Interviewer: Which surface does this nanobody cover on its target, a DUF2019 domain-containing protein from Hyphomicrobiales?

Target: MKRAKLENMSVDQLVGRYAEVGVALEKAELMGEIGRVNRLFGQIIALERELRARGCDARLALFALYDHPSPQVRLNAAKATLGVASDAAKRVIQDIYDTESGPQALDGGMTLRFLENGVFKPD

Starting nanobody: QLQLVESGGGLVQAGGSMRLSCAASGTSTINAWGWHRQAPGKQRELVAKIWRDDAVYDDSVKGRFTISRDNTKNTVYLQMNSLKVEDTAVYYCAAYRYSKGLKTYWGQGTQVTVSS

The predicted pose of the binder on its target:
């Protein structure tokens, strides 16, 4: 995903695309499609970078995804907002850890552990 | 179409308090709410955002303002205490709804004027 194309998208459009890529990522992980997982992570990173560049208000638009039916979308949004909405983001990740049984729960549990021991320092 | 109506603005003395309300029409689920403000000659800026009972505040209002919501009335509130002249602005509520993508709805704004 090219940076110039993202610069022309509204915050609503960026958040919508972020959710779409998250759903695709969840499916690719389920199907064991490692190459596709890596490419989709790259798209997530590019979208997060653009939202961060627009400021805290734009990043906090990801609040709307905290209740998304896909646990991967919820996890992505929560991790991307840990630096600006720590309590809310941690609650989303904790819920995924407590209620899901797939790779998103494992990722959530590791994220919470790394936050607790200081290995992960969100900005 | 979802419509937002703000109320509760007006004139208040510095140090005073005021409560803003914003009600959404219809029965649509609102995923998150926000309050923004725009002072004369300035850009609209975030004041507070809330998801369920978790809120984030701009540093300039922390400890003085409280955002809350009432699910049964499809309404968001902003309690503003210890008001300062620099809080003078048009205050806008925002509702964030995700269904077939993200849609942000804005109210028409309510004037808050804080006199010294």
């Amino acid at each position: 995903m090219k940076r110039a194309k993202l610069e022309n998208m509204s915050v609503d459009q960026l958040v919508g695309r972020y959710a779409e890529v998250g759903v695709a990522l969840e499916k690719a992980e389920l199907m064991g499609e490692i190459g596709r997982v890596n490419r989709l992570f790259g798209q997530i990173i590019a979208l997060e970078r653009e939202l961060r560049a627009r400021g805290c208000d734009a990043r906090l638009a990801l609040f709307a995804l905290y209740d998304h039916p896909s646990p991967q979308v919820r996890l992505n949004a929560a991790k991307a907002t840990l630096g600006v909405a720590s309590d809310a983001a941690k609650r989303v990740i904790q819920d995924i850890y407590d209620t899901e049984s797939g790779p998103q729960a494992l990722d959530g549990g590791m994220t919470l552990r790394f936050l607790e021991n200081g290995v992960f320092k969100p900005d | 179409q979802l419509q937002l109506v703000e109320s509760g603005g007006g004139l208040v003395q510095a140090g005073g308090s005021m409560r803003l309300s914003c009600a959404a029409s219809g029965t649509s689920t609102i995923n998150a709410w926000g309050w923004h403000r725009q002072a004369p000659g300035k850009q609209r800026e975030l004041v507070a955002k809330i998801w369920r009972d978790d809120a984030v505040y701009d540093d300039s209002v922390k400890g003085r303002f409280t955002i809350s919501r009432d699910n049964t009335k499809n309404t968001v509130y902003l309690q503003m205490n210890s008001l300062k002249v620099e809080d003078t602005a048009v205050y806008y509520c925002a509702a964030y709804r995700y269904s077939k993508g993200l849609k942000t709805y804005w109210g028409q704004g309510t004037q808050v004027t804080v006199s010294s």

Designer: A mostly helical patch, with hydrophobic L60, F63 and A64 bordered by charged D12, D57, D67 and R91. Numbering is sequential along each chain, not by an antibody scheme. All structures and binding effects here are computed, not measured, and may be mistaken.

Interviewer: The first step is R52P+Y98R. In the binder, CDR2's R52 forms a salt bridge with target D67, and CDR3's Y98 rests against target A19, L65 and H68. What happens?

Designer: The variant is predicted to bind much more weakly, with no reliable pose. Losing either the charge pair or the aromatic packing could contribute.

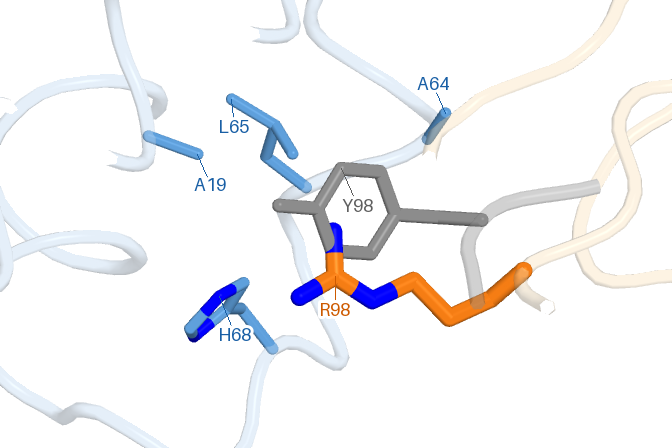
Y98R overlaid on the earlier pose, with the old side chain gray, the new one orange, and target A19, A64, L65 and H68 blue. Dashes in these pictures mark polar contacts in a single prediction; the text counts only contacts that most of the models share.

Interviewer: And N31D+K103P? N31 in CDR1 touches target A64, while K103 in CDR3 grazes target D12.

Designer: The modelled interaction gets far weaker, and the placement is uncertain. A charge beside alanine may be costly, or proline may distort the loop.

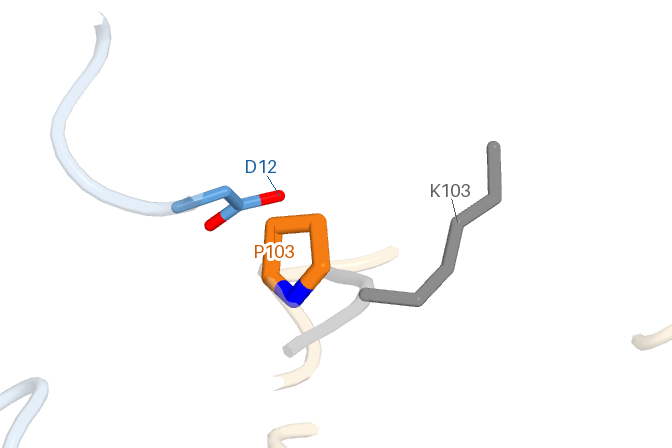
K103P on the earlier pose, with target D12.

Interviewer: What about W51N+T104K? W51 in CDR2 contacts target F63, Y66 and V92 and hydrogen-bonds to D67. T104 in CDR3 hydrogen-bonds to target D12.

Designer: That is computed to be very unfavorable, leaving no dependable pose. Asparagine probably cannot fill the tryptophan's space, though either replacement could be responsible.

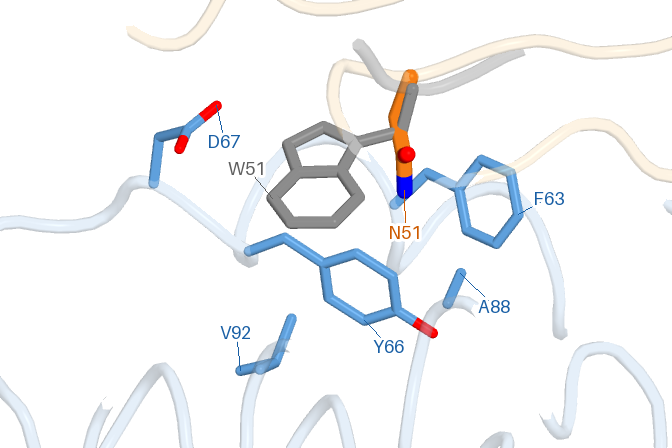
W51N on the earlier pose, with target F63, Y66, D67 and V92.

Interviewer: In A32W+K49L, both original residues touch target F63. K49, in CDR2, also meets target L60 and forms a salt bridge with D57. How does that fare?

Designer: Predicted binding is much weaker, and the new contacts are unresolved. Tryptophan might crowd CDR1, while leucine cannot make lysine's polar bonds.

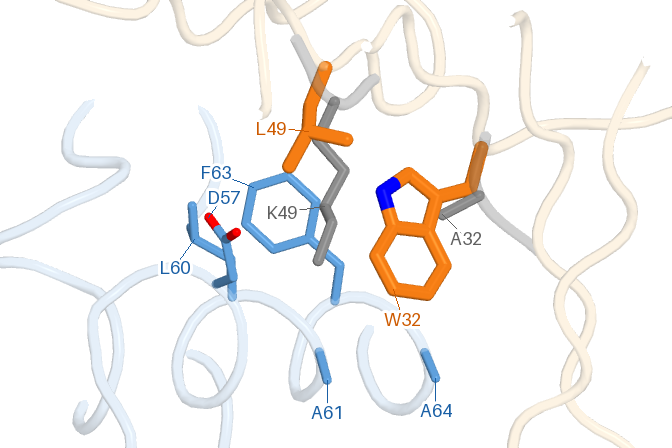
A32W+K49L with target D57, L60 and F63.

Interviewer: What does Y96W do, where the CDR3 tyrosine only brushes target A64?

Designer: It weakens the modelled interaction. No clear pose emerges, but the larger ring may lack room.

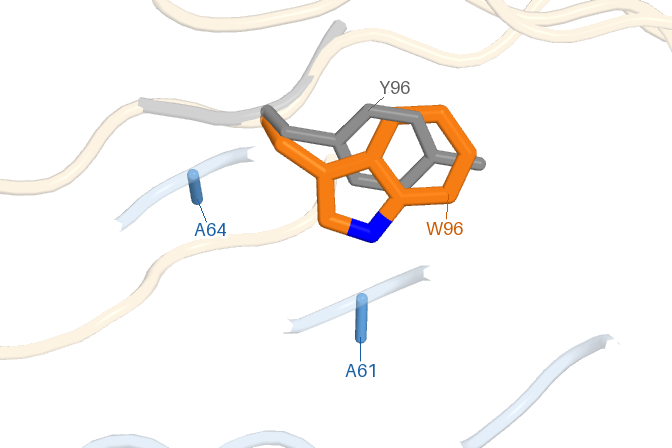
Y96W with target A61 and A64.

Interviewer: And K49I alone, replacing the lysine against target D57, L60 and F63?

Designer: It is predicted to bind more weakly, without a settled placement. Hydrophobic bulk alone seems a poor substitute for lysine's reach and charged tip.

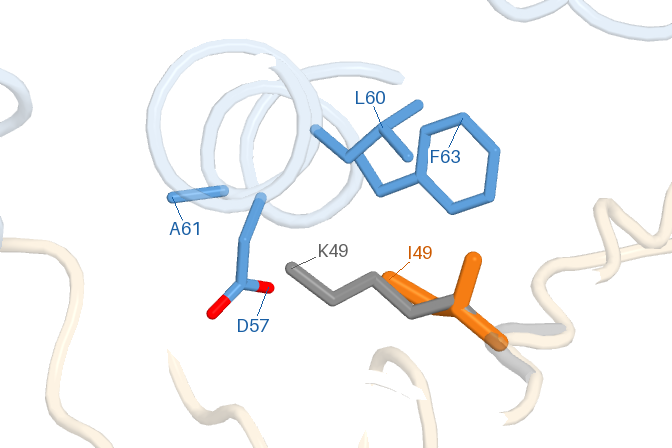
K49I on the earlier pose, with target D57, L60 and F63.

Interviewer: How about D54W+T104R? D54 in CDR2 touches target A88 and pairs with R91, while T104 bonds to target D12.

Designer: The pair is computed to be unfavorable, so the start remains the running best. The pose is uncertain, and lost polar bonds at either site might be the cause.

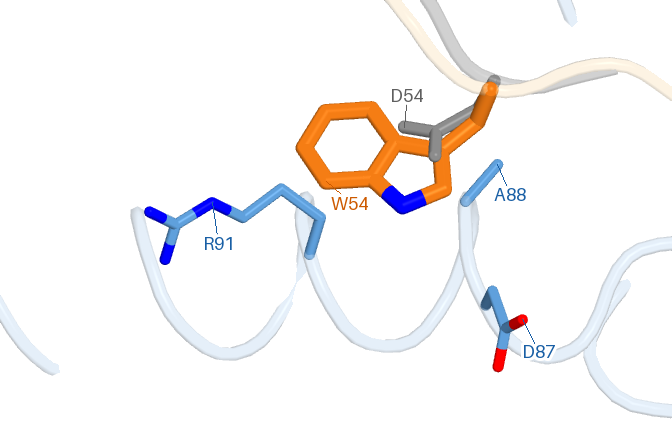
D54W with target D87, A88 and R91.

Interviewer: What of S28F+Y96E? S28 in CDR1 has no consistent target contact, and Y96 skims target A64.

Designer: This is predicted to bind more tightly, and both replacements enter the running best. F28 finds no steady partner, and E96 lightly touches target L60, A61 and A64. Binder K49 trades its bonds to target D57 for a hydrogen bond to the L60 backbone. These contacts don't clearly explain the gain.

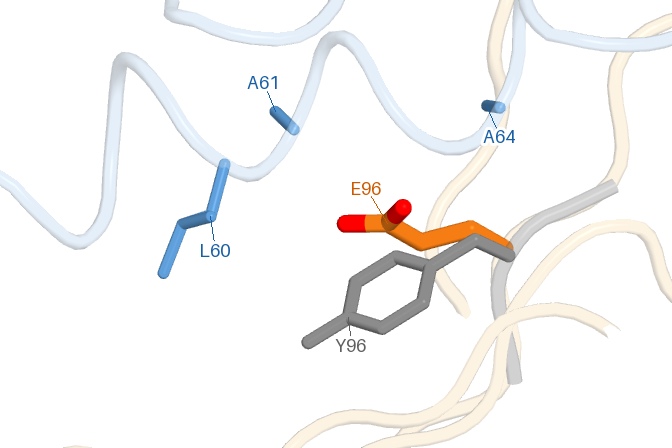
Y96E with target L60, A61 and A64.

Interviewer: And D54Y, replacing the aspartate that touches target A88 and pairs with R91?

Designer: The modelled interaction gets stronger, so Y54 is kept. It lies against target D87, A88 and R91. Binder W51 gains contact with target A88 and R91, and binder R52 adds a salt bridge to target D95. A snugger CDR2 plausibly outweighs the lost charge pair.

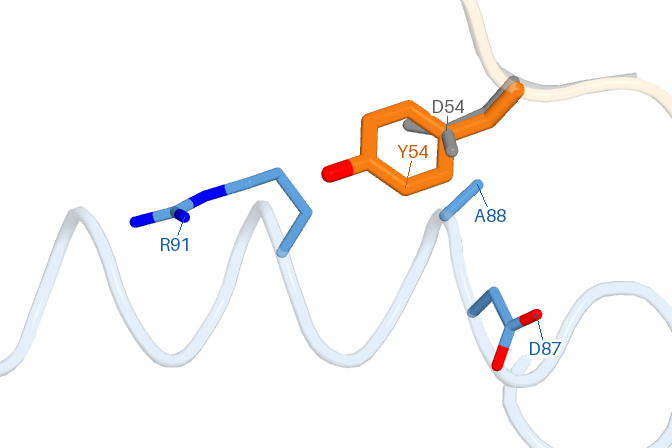
D54Y with target D87, A88 and R91.

Interviewer: What happens with F28Y, where the phenylalanine has no lasting target contact?

Designer: Predicted binding is about the same, and the running best keeps F28. Tyrosine finds no regular partner either, which probably explains why.

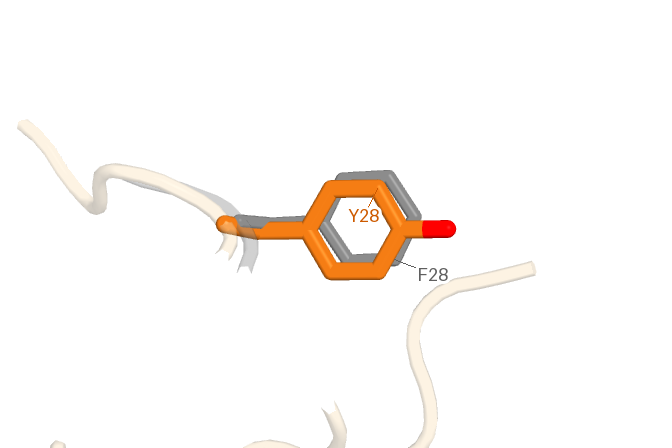
F28Y, with no target residue near enough to draw.

Interviewer: And W51L+Y54N? W51 now spans target F63, Y66, D67, A88, R91 and V92, with Y54 against target D87, A88 and R91.

Designer: Together they are computed to be strongly unfavorable, with no trustworthy pose. Removing both rings likely strips away much of CDR2's packing.

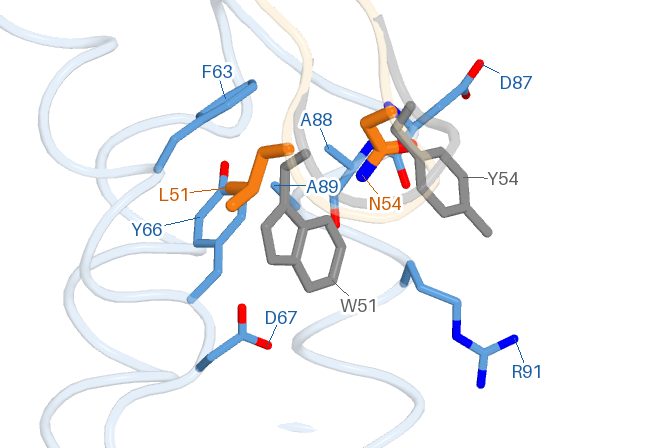
W51L+Y54N on the earlier pose, with target F63, Y66, D67, D87, A88 and R91.

Interviewer: What if that same tryptophan alone changes, in W51Y?

Designer: The modelled interaction gets weaker. Tyrosine retains target F63, Y66 and the D67 hydrogen bond but loses A88, R91 and V92, and binder R52 loses target D95. The larger ring system seems necessary to reach both sides.

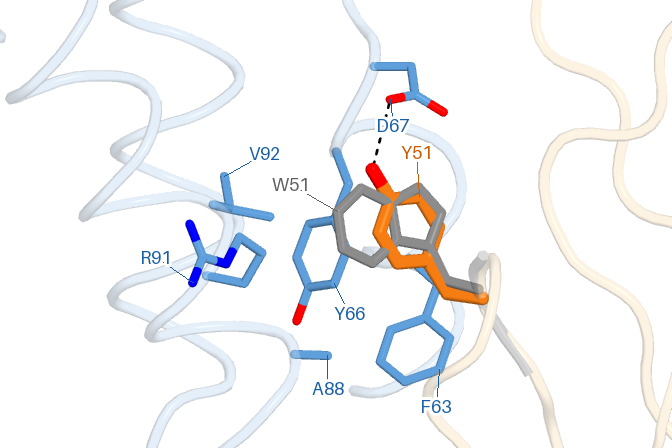
W51Y with target F63, Y66, D67, A88, R91 and V92.

Interviewer: How does Y98R fare by itself, replacing the ring against target A19, L65 and H68?

Designer: It is predicted to bind far more weakly. Arginine keeps only the H68 packing, suggesting that this largely nonpolar spot prefers a ring to a flexible, charged chain.

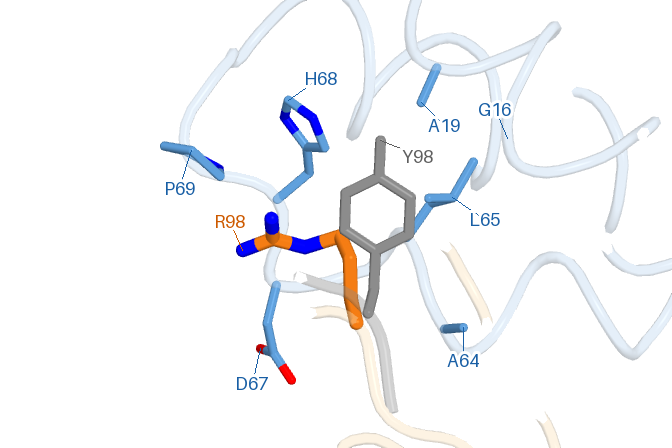
Y98R with target A19, A64, L65 and H68.

Interviewer: And R52Q? The arginine pairs with target D67 and D95, but sits near positively charged target R91.

Designer: The computed effect is highly unfavorable. Glutamine merely grazes D67, so the salt bridges apparently matter more than any repulsion relieved.

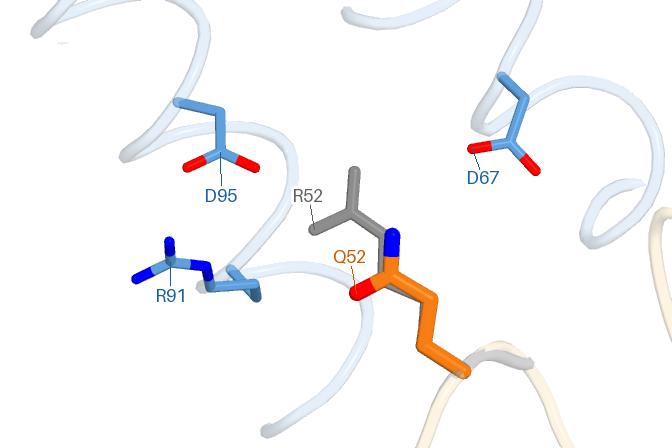
R52Q with target D67, R91 and D95.

Interviewer: What about R52Y, putting a ring where arginine meets those aspartates?

Designer: The modelled interaction becomes much weaker, and the pose is unreliable. As with glutamine, the missing positive charge is the likely cause.

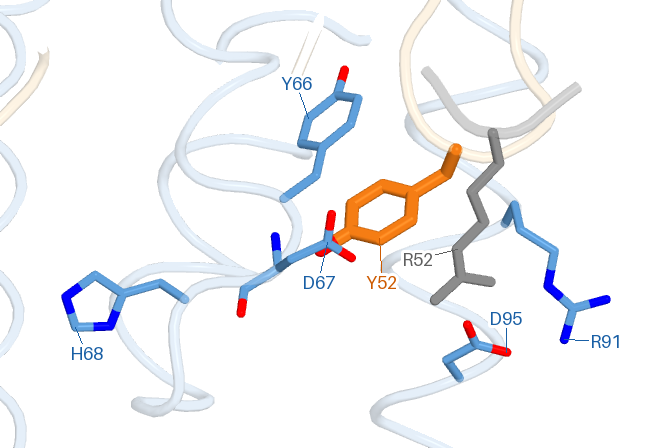
R52Y on the earlier pose, with target D67, R91 and D95.

Interviewer: And F28Y+Y98F? F28 has no stable partner, while Y98 meets target A19, L65 and H68.

Designer: The combination is predicted to bind more tightly and becomes the running best. Y28 makes no steady contact, while F98 keeps the old contacts and adds target A64. Since F28Y alone changed little, Y98F probably supplies the gain, perhaps by removing a hydroxyl from nonpolar surroundings.

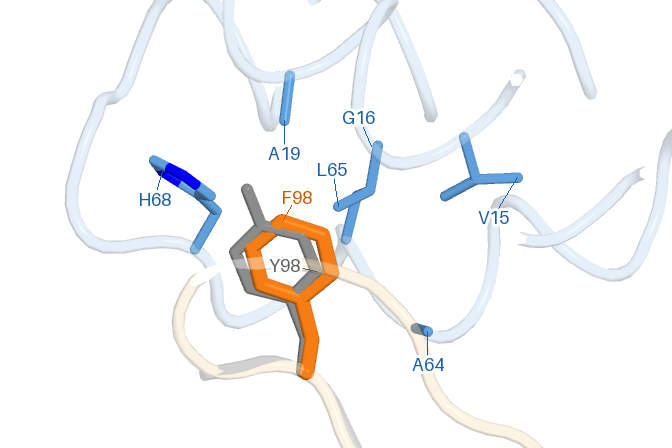
Y98F with target A19, A64, L65 and H68.

Interviewer: How about N31D+E96N? N31 rests on target A64, and E96 brushes target L60, A61, F63 and A64.

Designer: Binding is predicted to be much weaker, with no convincing pose. Both pairs containing N31D fare badly, which casts suspicion on the aspartate without isolating it.

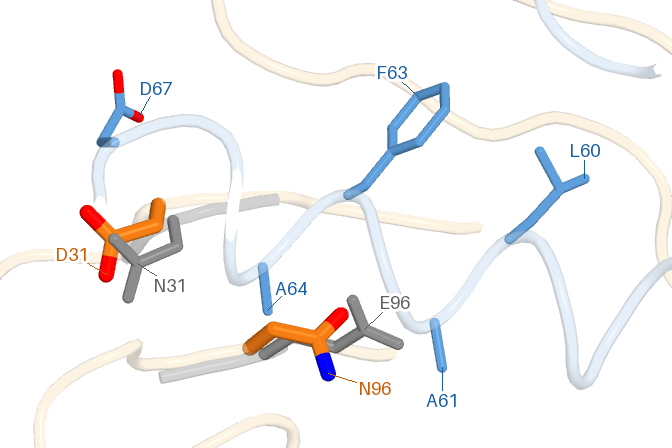
N31D+E96N on the earlier pose, with target L60, A61, F63, A64 and D67.

Interviewer: Which design is best overall?

Designer: The one carrying S28Y+D54Y+Y96E+Y98F. It is predicted to bind much more tightly than the start, with a confidently modelled interface.

Final nanobody: QLQLVESGGGLVQAGGSMRLSCAASGTYTINAWGWHRQAPGKQRELVAKIWRDYAVYDDSVKGRFTISRDNTKNTVYLQMNSLKVEDTAVYYCAAERFSKGLKTYWGQGTQVTVSS

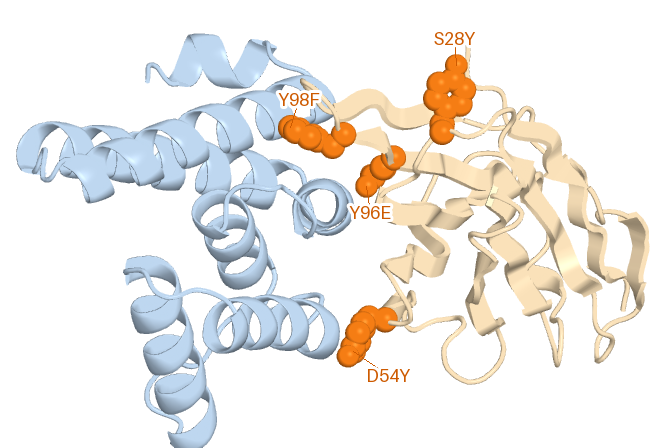
The final complex, with the target pale blue, the binder pale orange, and side chains that differ from the start as orange spheres.

Interviewer: So what does this target want from a binder?

Designer: The predictions favor aromatic packing supported by a well-placed positive charge. In CDR2, that means W51 reaching from target F63 to V92, R52 pairing with target D67 and D95, and Y54 against target A88 and R91, hydrogen-bonding to the latter in the final model. They also favor K49 beside target L60, and a nonpolar ring at binder position 98 against target A19, A64 and L65.

Binder N31, A32 and T104 keep their contacts, and E96 accompanies a gain, but the evidence for each comes only from paired replacements. The predictions argue against shrinking the binder's ring at 51, removing the charge at 52, or placing isoleucine at 49, tryptophan at 96 or arginine at 98.